Designing a Minibinder Against a STAS Domain-Containing Protein

The target is a STAS domain-containing protein from Oceanospirillales.

Target sequence: MNTVEVTAPGKIALKGAVDVDTAAELEVAGMALIDSQVSPLWEVDLSAVTRADSAALALLLSWMRDAGNKQIGLTFTGFPDELMALAGVCGVDSLLPMA

Starting binder sequence: MSLVELIIRALRHLRKDMKALKEKAASGNEEVNTLIDDIKIIYKNAKKKYKKIAKEEGVSEEEEEEAEEEMEEMEEVMQ

Co-folded model of the target and the binder:
């Protein structure tokens, strides 16, 4: 069970399990939401992510690239400890703007 | 668990995820291609971090063999 949805102006929330079976659909859905409102900056709330692996990191990097191509900035909040640890171990935590 | 052991575990997870994404792409799911590209970026960063630790602090013979096996297998999957 997973979803991405707008929770406030300029804010989306990612919820549930993110893995190789769900990440591509969530990437497309998240970008569609970001495109639905004119805002140069979006907050991505990860606090409701229940399980995440490297596909979750890949999703976040894909969103960064797609948004950047449209001159939209992203910041991430509520990083689950497991996902933060994986980002650090893989040396990509510096690629993800965190608040 | 040491940082080297954590990196080796991460490399293993990256290989498993890449293999699964490649199989989805081969079966016609083109939406996963961007994720494949990003797993490659994550892998390159993890590999760089492993090599820095190996150079600056050293790694056991067992850790080196395990890490090199995972990297070789990952690079085969990425082809």
């Amino acid at each position: 069970m997973n979803t991405v949805e707008v929770t406030a102006p300029g804010k989306i929330a990612l919820k549930g399990a993110v893995d190789v079976d769900t990440a591509a659909e969530l990437e497309v859905a998240g970008m569609a939401l970001i495109d639905s409102q004119v805002s140069p900056l979006w907050e991505v709330d990860l606090s409701a992510v229940t399980r995440a692996d490297s596909a979750a990191l890949a999703l976040l990097l894909s969103w960064m690239r797609d948004a950047g191509n449209k001159q939209i900035g992203l910041t991430f909040t509520g990083f689950p400890d497991e996902l933060m640890a994986l980002a650090g171990v893989c040396g990509v935590d510096s690629l993800l703007p965190m608040a | 668990m040491s940082l080297v052991e954590l990196i080796i575990r991460a490399l293993r997870h990256l290989r498993k995820d890449m293999k699964a994404l490649k199989e989805k792409a081969a079966s016609g799911n083109e939406e996963v291609n961007t994720l494949i590209d990003d797993i490659k970026i994550i892998y390159k960063n993890a590999k760089k971090k492993y090599k820095k630790i190996a150079k600056e602090e050293g790694v056991s013979e067992e850790e080196e063999e395990e890490a090199e096996e995972e990297m070789e297998e990952m690079e085969e999957v990425m082809q």

All structures and binding outcomes here are computed, and none is confirmed by measurement.

Q: With the starting design as the reference, would changing binder alanine 46 to isoleucine raise or lower predicted binding?

A: Lower it sharply. Ala46 rests against target Cys90, and their backbones share a hydrogen bond. Isoleucine keeps the contact but loses the bond, suggesting that its bulk holds the chains apart.

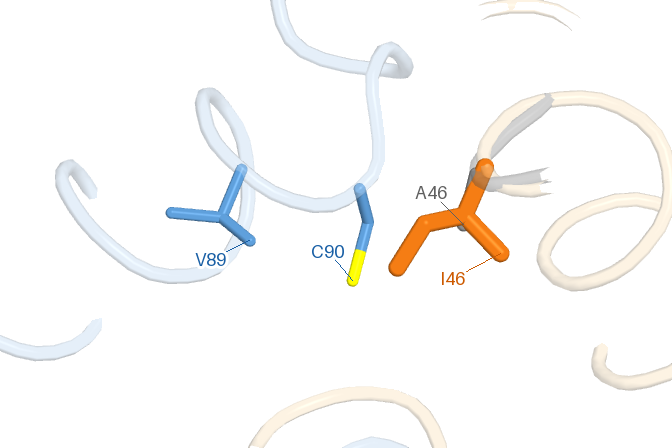
Alanine 46 to isoleucine near target Val89 and Cys90, with the old side chain gray, the new orange and the target blue. Here and below, any dashes link polar atoms that lie close in one sampled model; only those that persist from model to model count as bonds in the text.

Q: Are leucine 6 to isoleucine, aspartate 17 to glutamate and isoleucine 39 to leucine together positive, negative or null for affinity?

A: Strongly negative, by prediction. Position 6 still meets target Val89. Glu17 gains a hydrogen bond to target Ala55 but presses against the similarly charged Asp53, while Leu39 loses target Ala58. Either repulsion or poorer packing could be responsible.

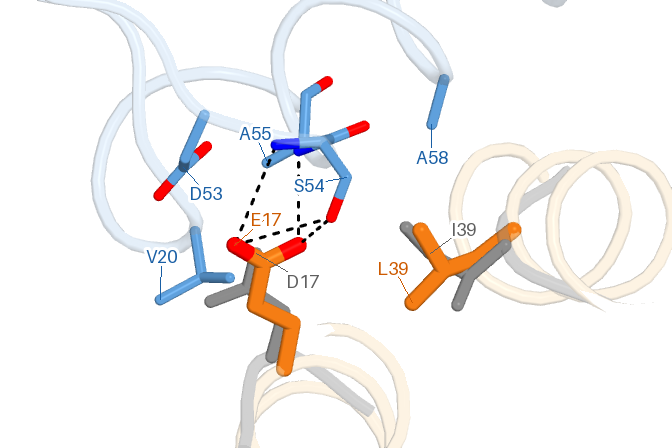
Aspartate 17 to glutamate and isoleucine 39 to leucine, near target Asp53, Ser54 and Ala58.

Q: Does combining leucine 14 to proline, isoleucine 39 to alanine and alanine 46 to phenylalanine compromise binding?

A: Yes, predicted binding suffers badly. The original residues touch target Ser54, Ala58 and Cys90, but the mutant cannot be placed reliably. Proline may disrupt the first helix, alanine may leave a cavity, and phenylalanine may crowd Cys90.

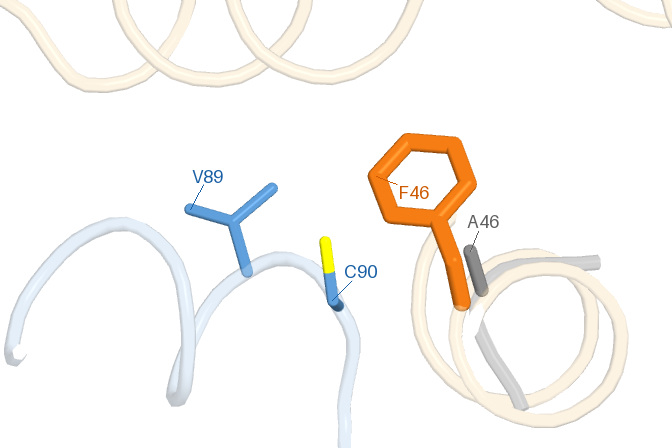
Alanine 46 to phenylalanine, beside target Val89 and Cys90.

Q: What does isoleucine 42 to leucine do to the interaction?

A: It is predicted to tighten it, and this mutant becomes the reference. On the second helix, Leu42 keeps target Leu57 and Cys90 while trading Ala58 and Leu61 for Val92. Binder Asn45 gains a hydrogen bond to the Cys90 backbone, which may help offset contacts lost elsewhere.

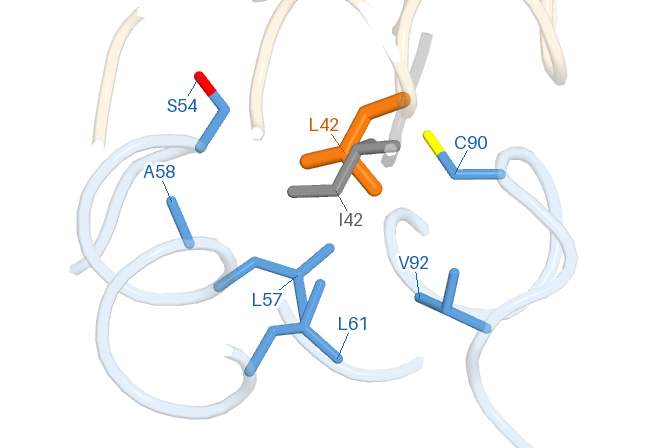
Isoleucine 42 to leucine, among target Leu57, Leu61, Cys90 and Val92.

Q: Suppose we order histidine 13 to glutamine, aspartate 38 to serine and leucine 42 back to isoleucine. Should we expect better or worse binding?

A: Better, by prediction, and all three changes enter the reference. His13 only grazes target Ser54, whereas Gln13 hydrogen bonds to it. Ser38 replaces a salt bridge to target Arg65 with hydrogen bonds to Arg65, Ser62 and the Ala58 backbone. Ile42 recovers target Ala58 and Leu61. The polar contacts plausibly help, though no change is isolated.

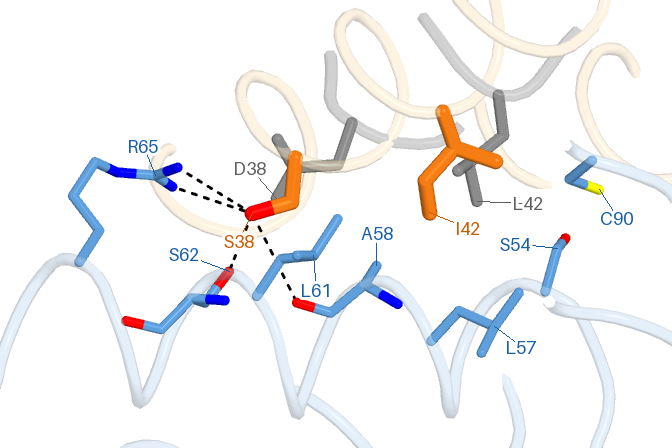
Leucine 42 to isoleucine and aspartate 38 to serine, near target Ala58, Leu61, Ser62 and Arg65.

Q: Would leucine 6 to proline, glutamate 31 to aspartate and asparagine 45 to histidine raise or lower binding?

A: Neither, in the prediction, so the reference stands. Positions 6 and 31 keep target Val89 and Val28, respectively. His45 extends beyond target Val92 to Gly91 and Leu95, but the combination brings no net benefit.

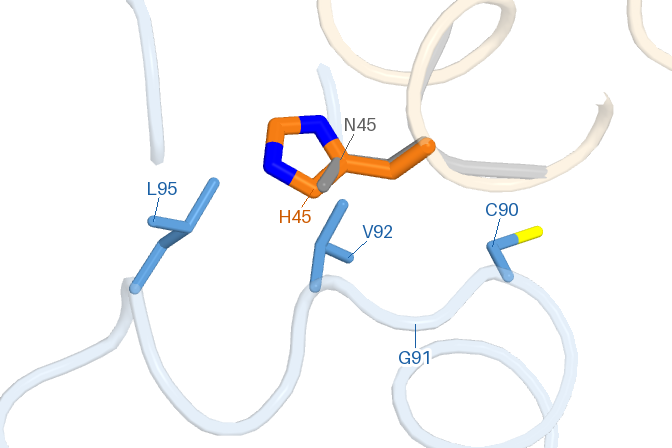
Asparagine 45 to histidine, near target Gly91, Val92 and Leu95.

Q: How does threonine 34 to tryptophan rate for affinity?

A: As a large predicted negative. The threonine side chain hydrogen bonds to target Ser62 and Arg65. Tryptophan gives up those bonds and lies against Arg65 and Asp66, apparently a poor exchange on such a polar patch.

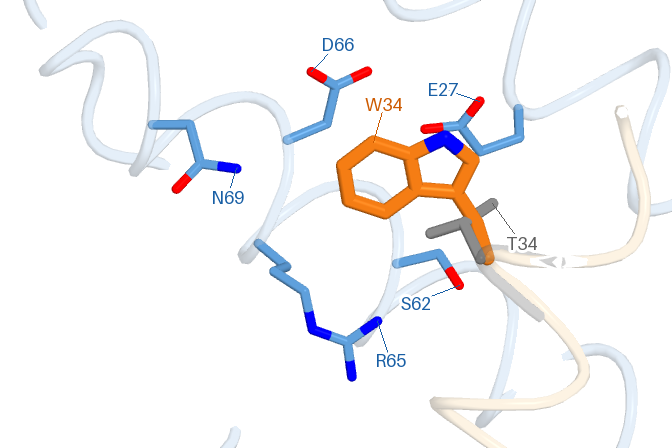
Threonine 34 to tryptophan, near target Ser62, Arg65 and Asp66.

Q: Does lysine 24 to methionine compromise binding?

A: No, predicted binding is intact, and the reference stays. A salt bridge to target Asp21 gives way to a nonpolar contact with Val20, so the charge pair appears dispensable.

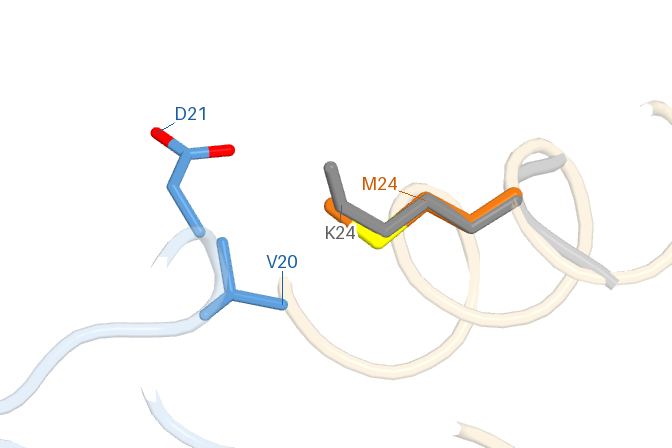
Lysine 24 to methionine, beside target Val20 and Asp21.

Q: What do leucine 3 to alanine, glutamine 13 to glutamate and isoleucine 42 to leucine do to the interaction?

A: They loosen it greatly in the model. Ala3 loses a marginal contact with target Val89, and Glu13 puts negative charge beside target Asp53. Leu42 adds target Val92, while binder Ala46 loses its backbone bond to Cys90. Since Leu42 helps in an earlier background, repulsion is a reasonable but unproven suspect.

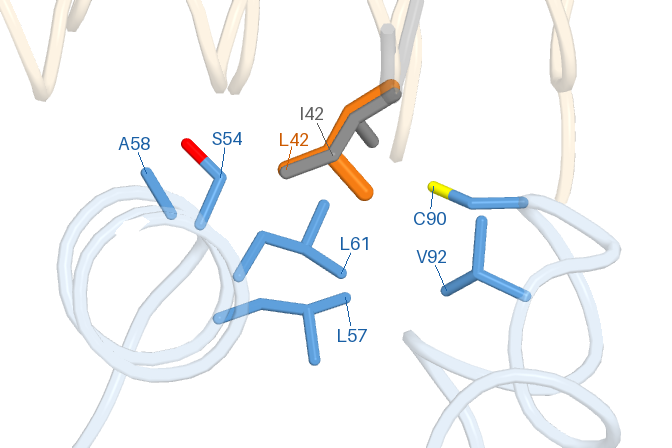
Isoleucine 42 to leucine, with target Leu57, Ala58, Leu61, Cys90 and Val92.

Q: Would a mutant with only glutamate 31 to aspartate bind better or worse?

A: About the same, by prediction, and it is not kept. Both acids touch target Val28, so the difference in length seems unimportant.

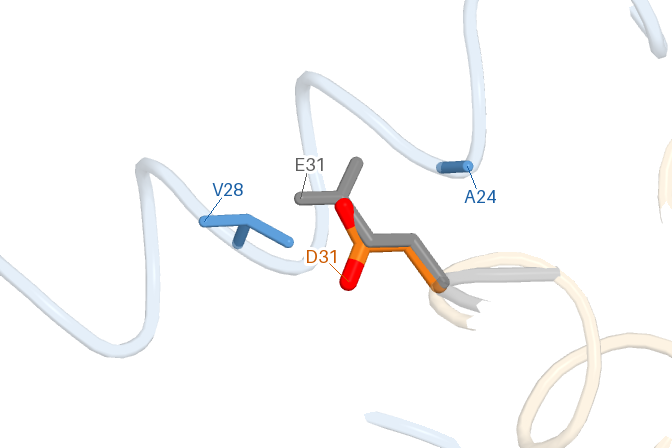
Glutamate 31 to aspartate, near target Ala24 and Val28.

Q: Would lysine 24 to leucine be expected to raise or lower binding?

A: Neither, most likely, and lysine stays. Leucine only brushes target Val20 and Asp21, again suggesting that the lost salt bridge contributes little.

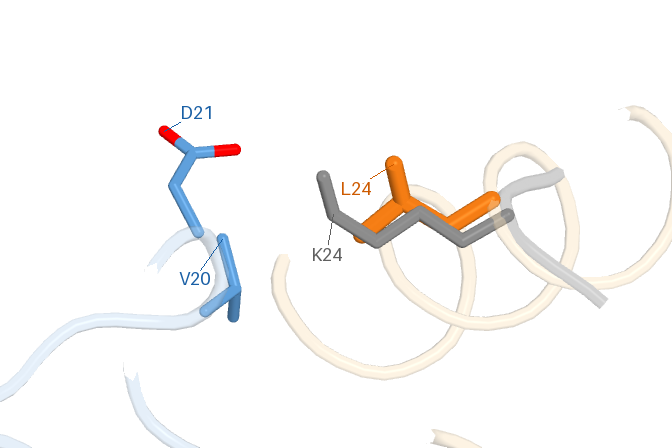
Lysine 24 to leucine, beside target Val20 and Asp21.

Q: How do glutamine 13 to glutamate, leucine 35 to lysine and asparagine 45 to glutamate rate for affinity?

A: Strongly negative, as computed. No dependable bound structure emerges, so we can reason only from the old contacts. Glu13 could repel target Asp53, Lys35 would bring charge among target Ala23, Ala24 and Ala58, and Glu45 would bring it beside target Val92.

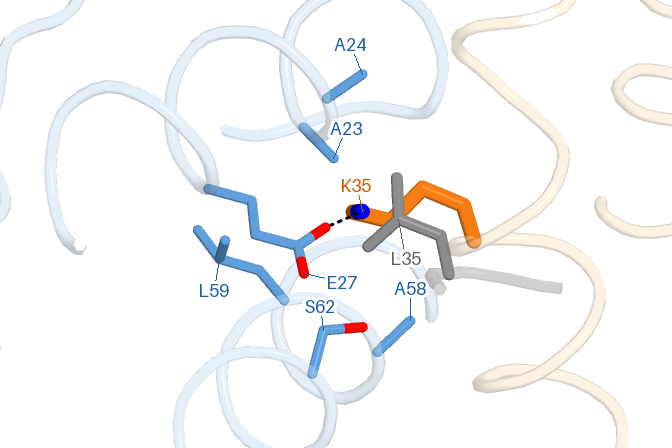
Leucine 35 to lysine, near target Ala23, Ala24 and Ala58.

Q: Does valine 32 to alanine compromise binding?

A: No, predicted binding holds, and the reference is unchanged. Either residue merely skims target Ala24, so there is probably little to lose.

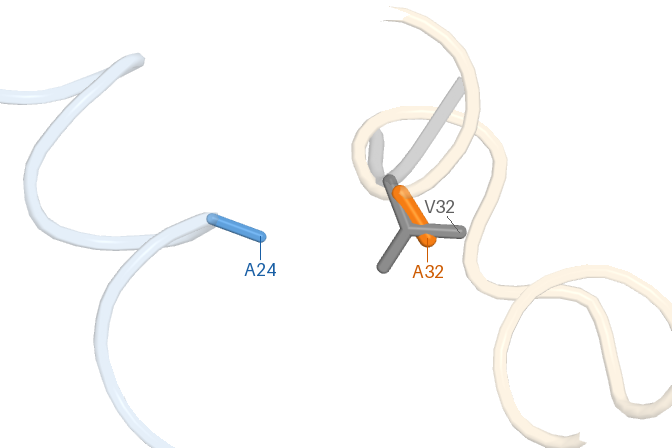
Valine 32 to alanine, beside target Ala24.

Q: What does leucine 14 to methionine do to the interaction?

A: Nothing notable is predicted, and leucine stays. Leucine sits against target Ser54, while methionine only grazes Ser54 and Cys90. Binder Gln13 and Asp17 lose hydrogen bonds to the target backbone without evident cost.

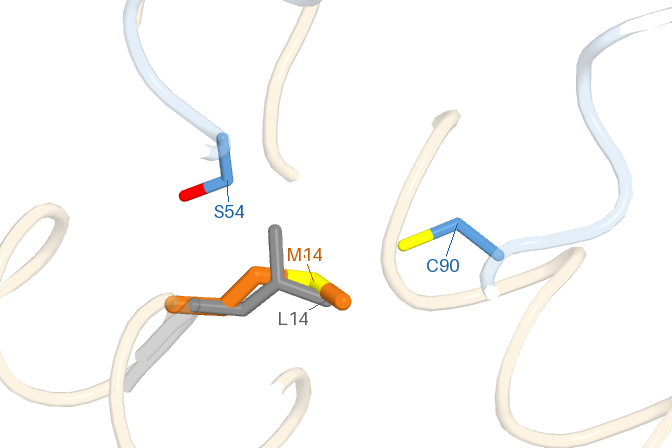
Leucine 14 to methionine, near target Ser54 and Cys90.

Q: If we order aspartate 17 to valine, leucine 21 to threonine and isoleucine 42 to threonine, is binding better or worse?

A: Far worse, by prediction. Val17 cannot make aspartate's hydrogen bonds to target Ser54 and Ala55, and Thr21 hardly reaches target Val20. Thr42 keeps target Cys90 but loses Leu57, Ala58 and Leu61. Both polar and hydrophobic losses may contribute.

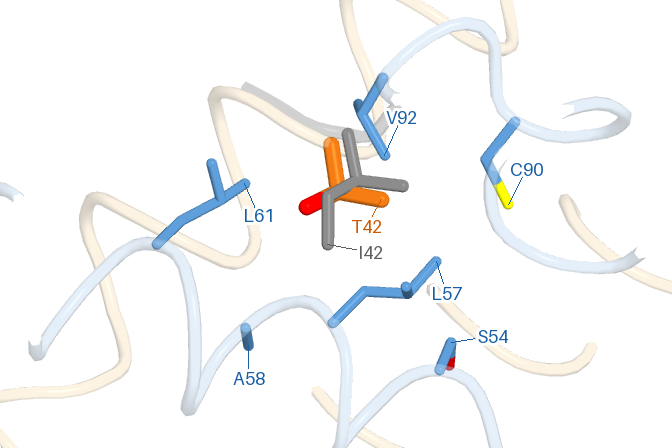
Isoleucine 42 to threonine, among target Leu57, Ala58, Leu61 and Cys90.

Q: Would glutamine 13 to phenylalanine, leucine 21 to methionine and isoleucine 41 to tyrosine raise or lower predicted binding?

A: Lower it. Met21 adds target Ala55 and Tyr41 settles against target Leu95, but Phe13 forfeits the hydrogen bonds to target Ser54. Binder Ser38 also loses its bond to the target Ala58 backbone. The added packing apparently cannot compensate.

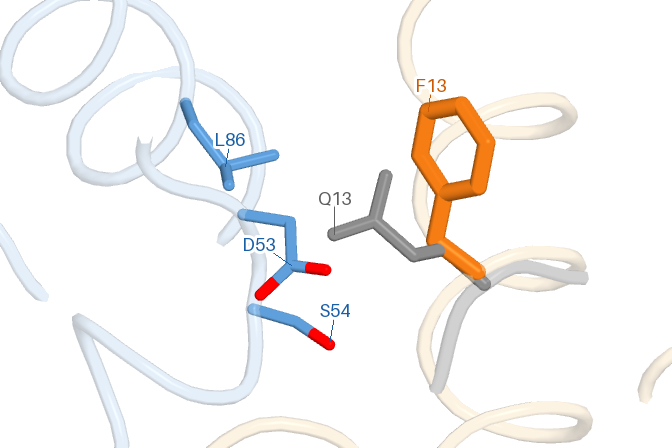
Glutamine 13 to phenylalanine, near target Asp53, Ser54 and Leu86.

Q: Is leucine 14 to valine positive, negative or null for affinity?

A: Null, as computed, so it is not adopted. The shorter valine scarcely reaches target Ser54. As with methionine, close contact here seems optional.

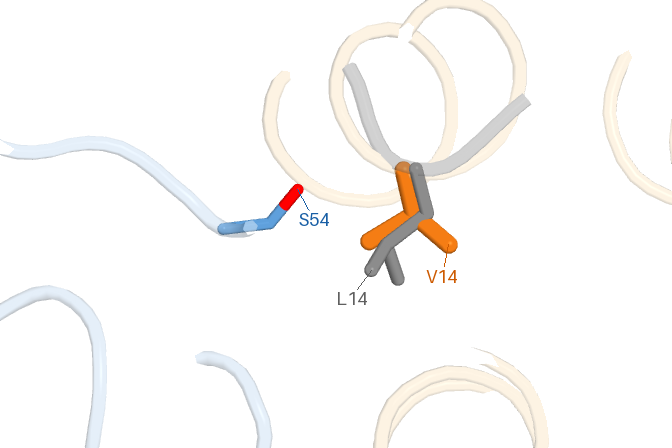
Leucine 14 to valine, beside target Ser54.

Q: Do leucine 14 to phenylalanine, threonine 34 to serine and isoleucine 42 to valine compromise binding?

A: Yes, severely in the prediction. Phe14 adds target Cys90, but binder Gln13 and Asp17 lose bonds to the target backbone. Ser34 still hydrogen bonds to target Ser62 and Arg65, though with less packing, and Val42 loses target Ala58 and Leu61. The reduced packing may matter, but the causes cannot be separated.

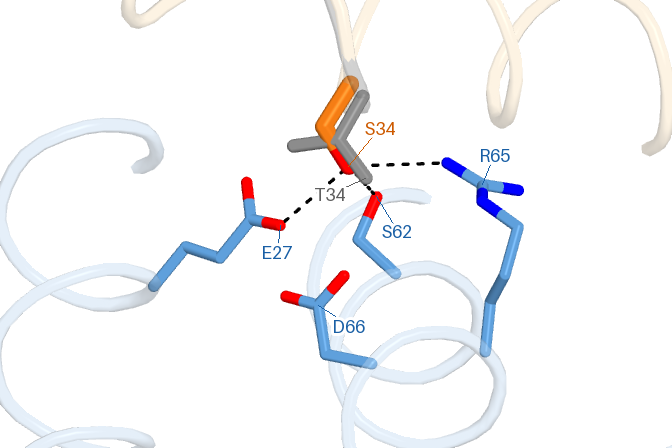
Threonine 34 to serine, near target Glu27, Ser62 and Arg65.

Q: What does leucine 35 to tyrosine do to the interaction?

A: It is predicted to loosen it greatly. Leucine nestles among target Ala23, Ala24 and Ala58. Tyrosine loses Ala24 but adds Leu59 and a hydrogen bond to the Ala55 backbone. Binder Gln13 and Asp17 lose bonds to the target backbone, yet the Met14 mutant tolerates that, so the contacts do not fully explain the drop. The ring may simply be too large.

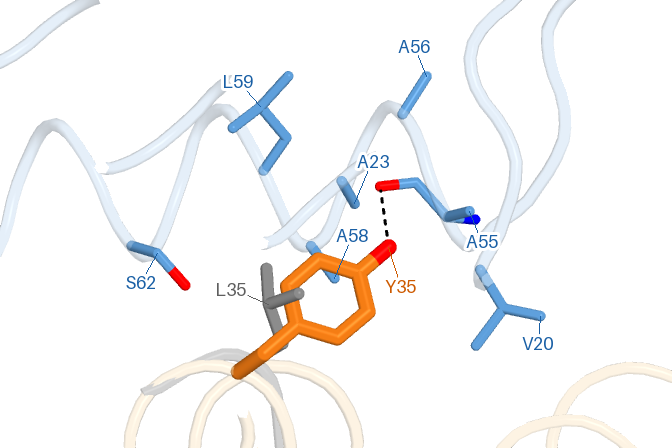
Leucine 35 to tyrosine, among target Ala23, Ala55, Ala58 and Leu59.

The best design overall carries histidine 13 to glutamine and aspartate 38 to serine, with isoleucine restored at position 42. It is predicted to bind better than the start, and its interface is modelled with confidence.

Final binder sequence: MSLVELIIRALRQLRKDMKALKEKAASGNEEVNTLIDSIKIIYKNAKKKYKKIAKEEGVSEEEEEEAEEEMEEMEEVMQ

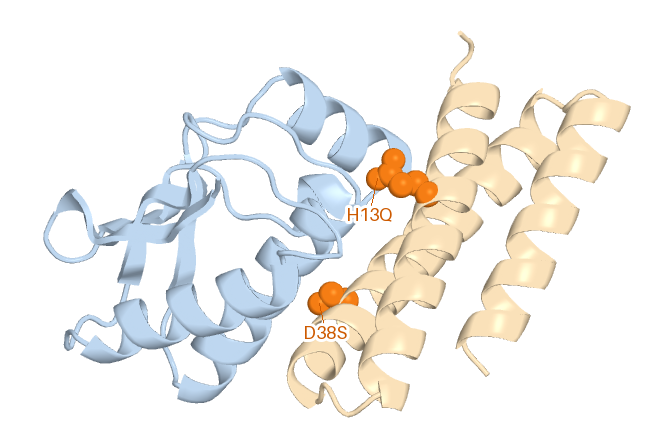
The final complex, with the target pale blue, the binder pale orange, and the changed side chains Gln13 and Ser38 as orange spheres.

The predictions favor a binder that combines fitted aliphatic side chains with compact polar ones. Binder Leu35 suits the target's alanine patch, isoleucine or, in some backgrounds, leucine at 42 covers target Leu57 and Cys90, and small Ala46 allows a backbone bond to Cys90. On the polar side, binder Gln13 and Asp17 hydrogen bond around target Ser54, while Thr34 and Ser38 offer hydroxyls to target Ser62 and Arg65. Binder positions 24, 31 and 32 tolerate the changes tried, and 14 accepts methionine or valine.

The predictions most clearly disfavor added bulk at binder positions 34, 35 and 46. Less certainly, because the evidence comes from combined changes, they argue against an acid or phenylalanine at 13, a charge at 35, and smaller side chains at 42.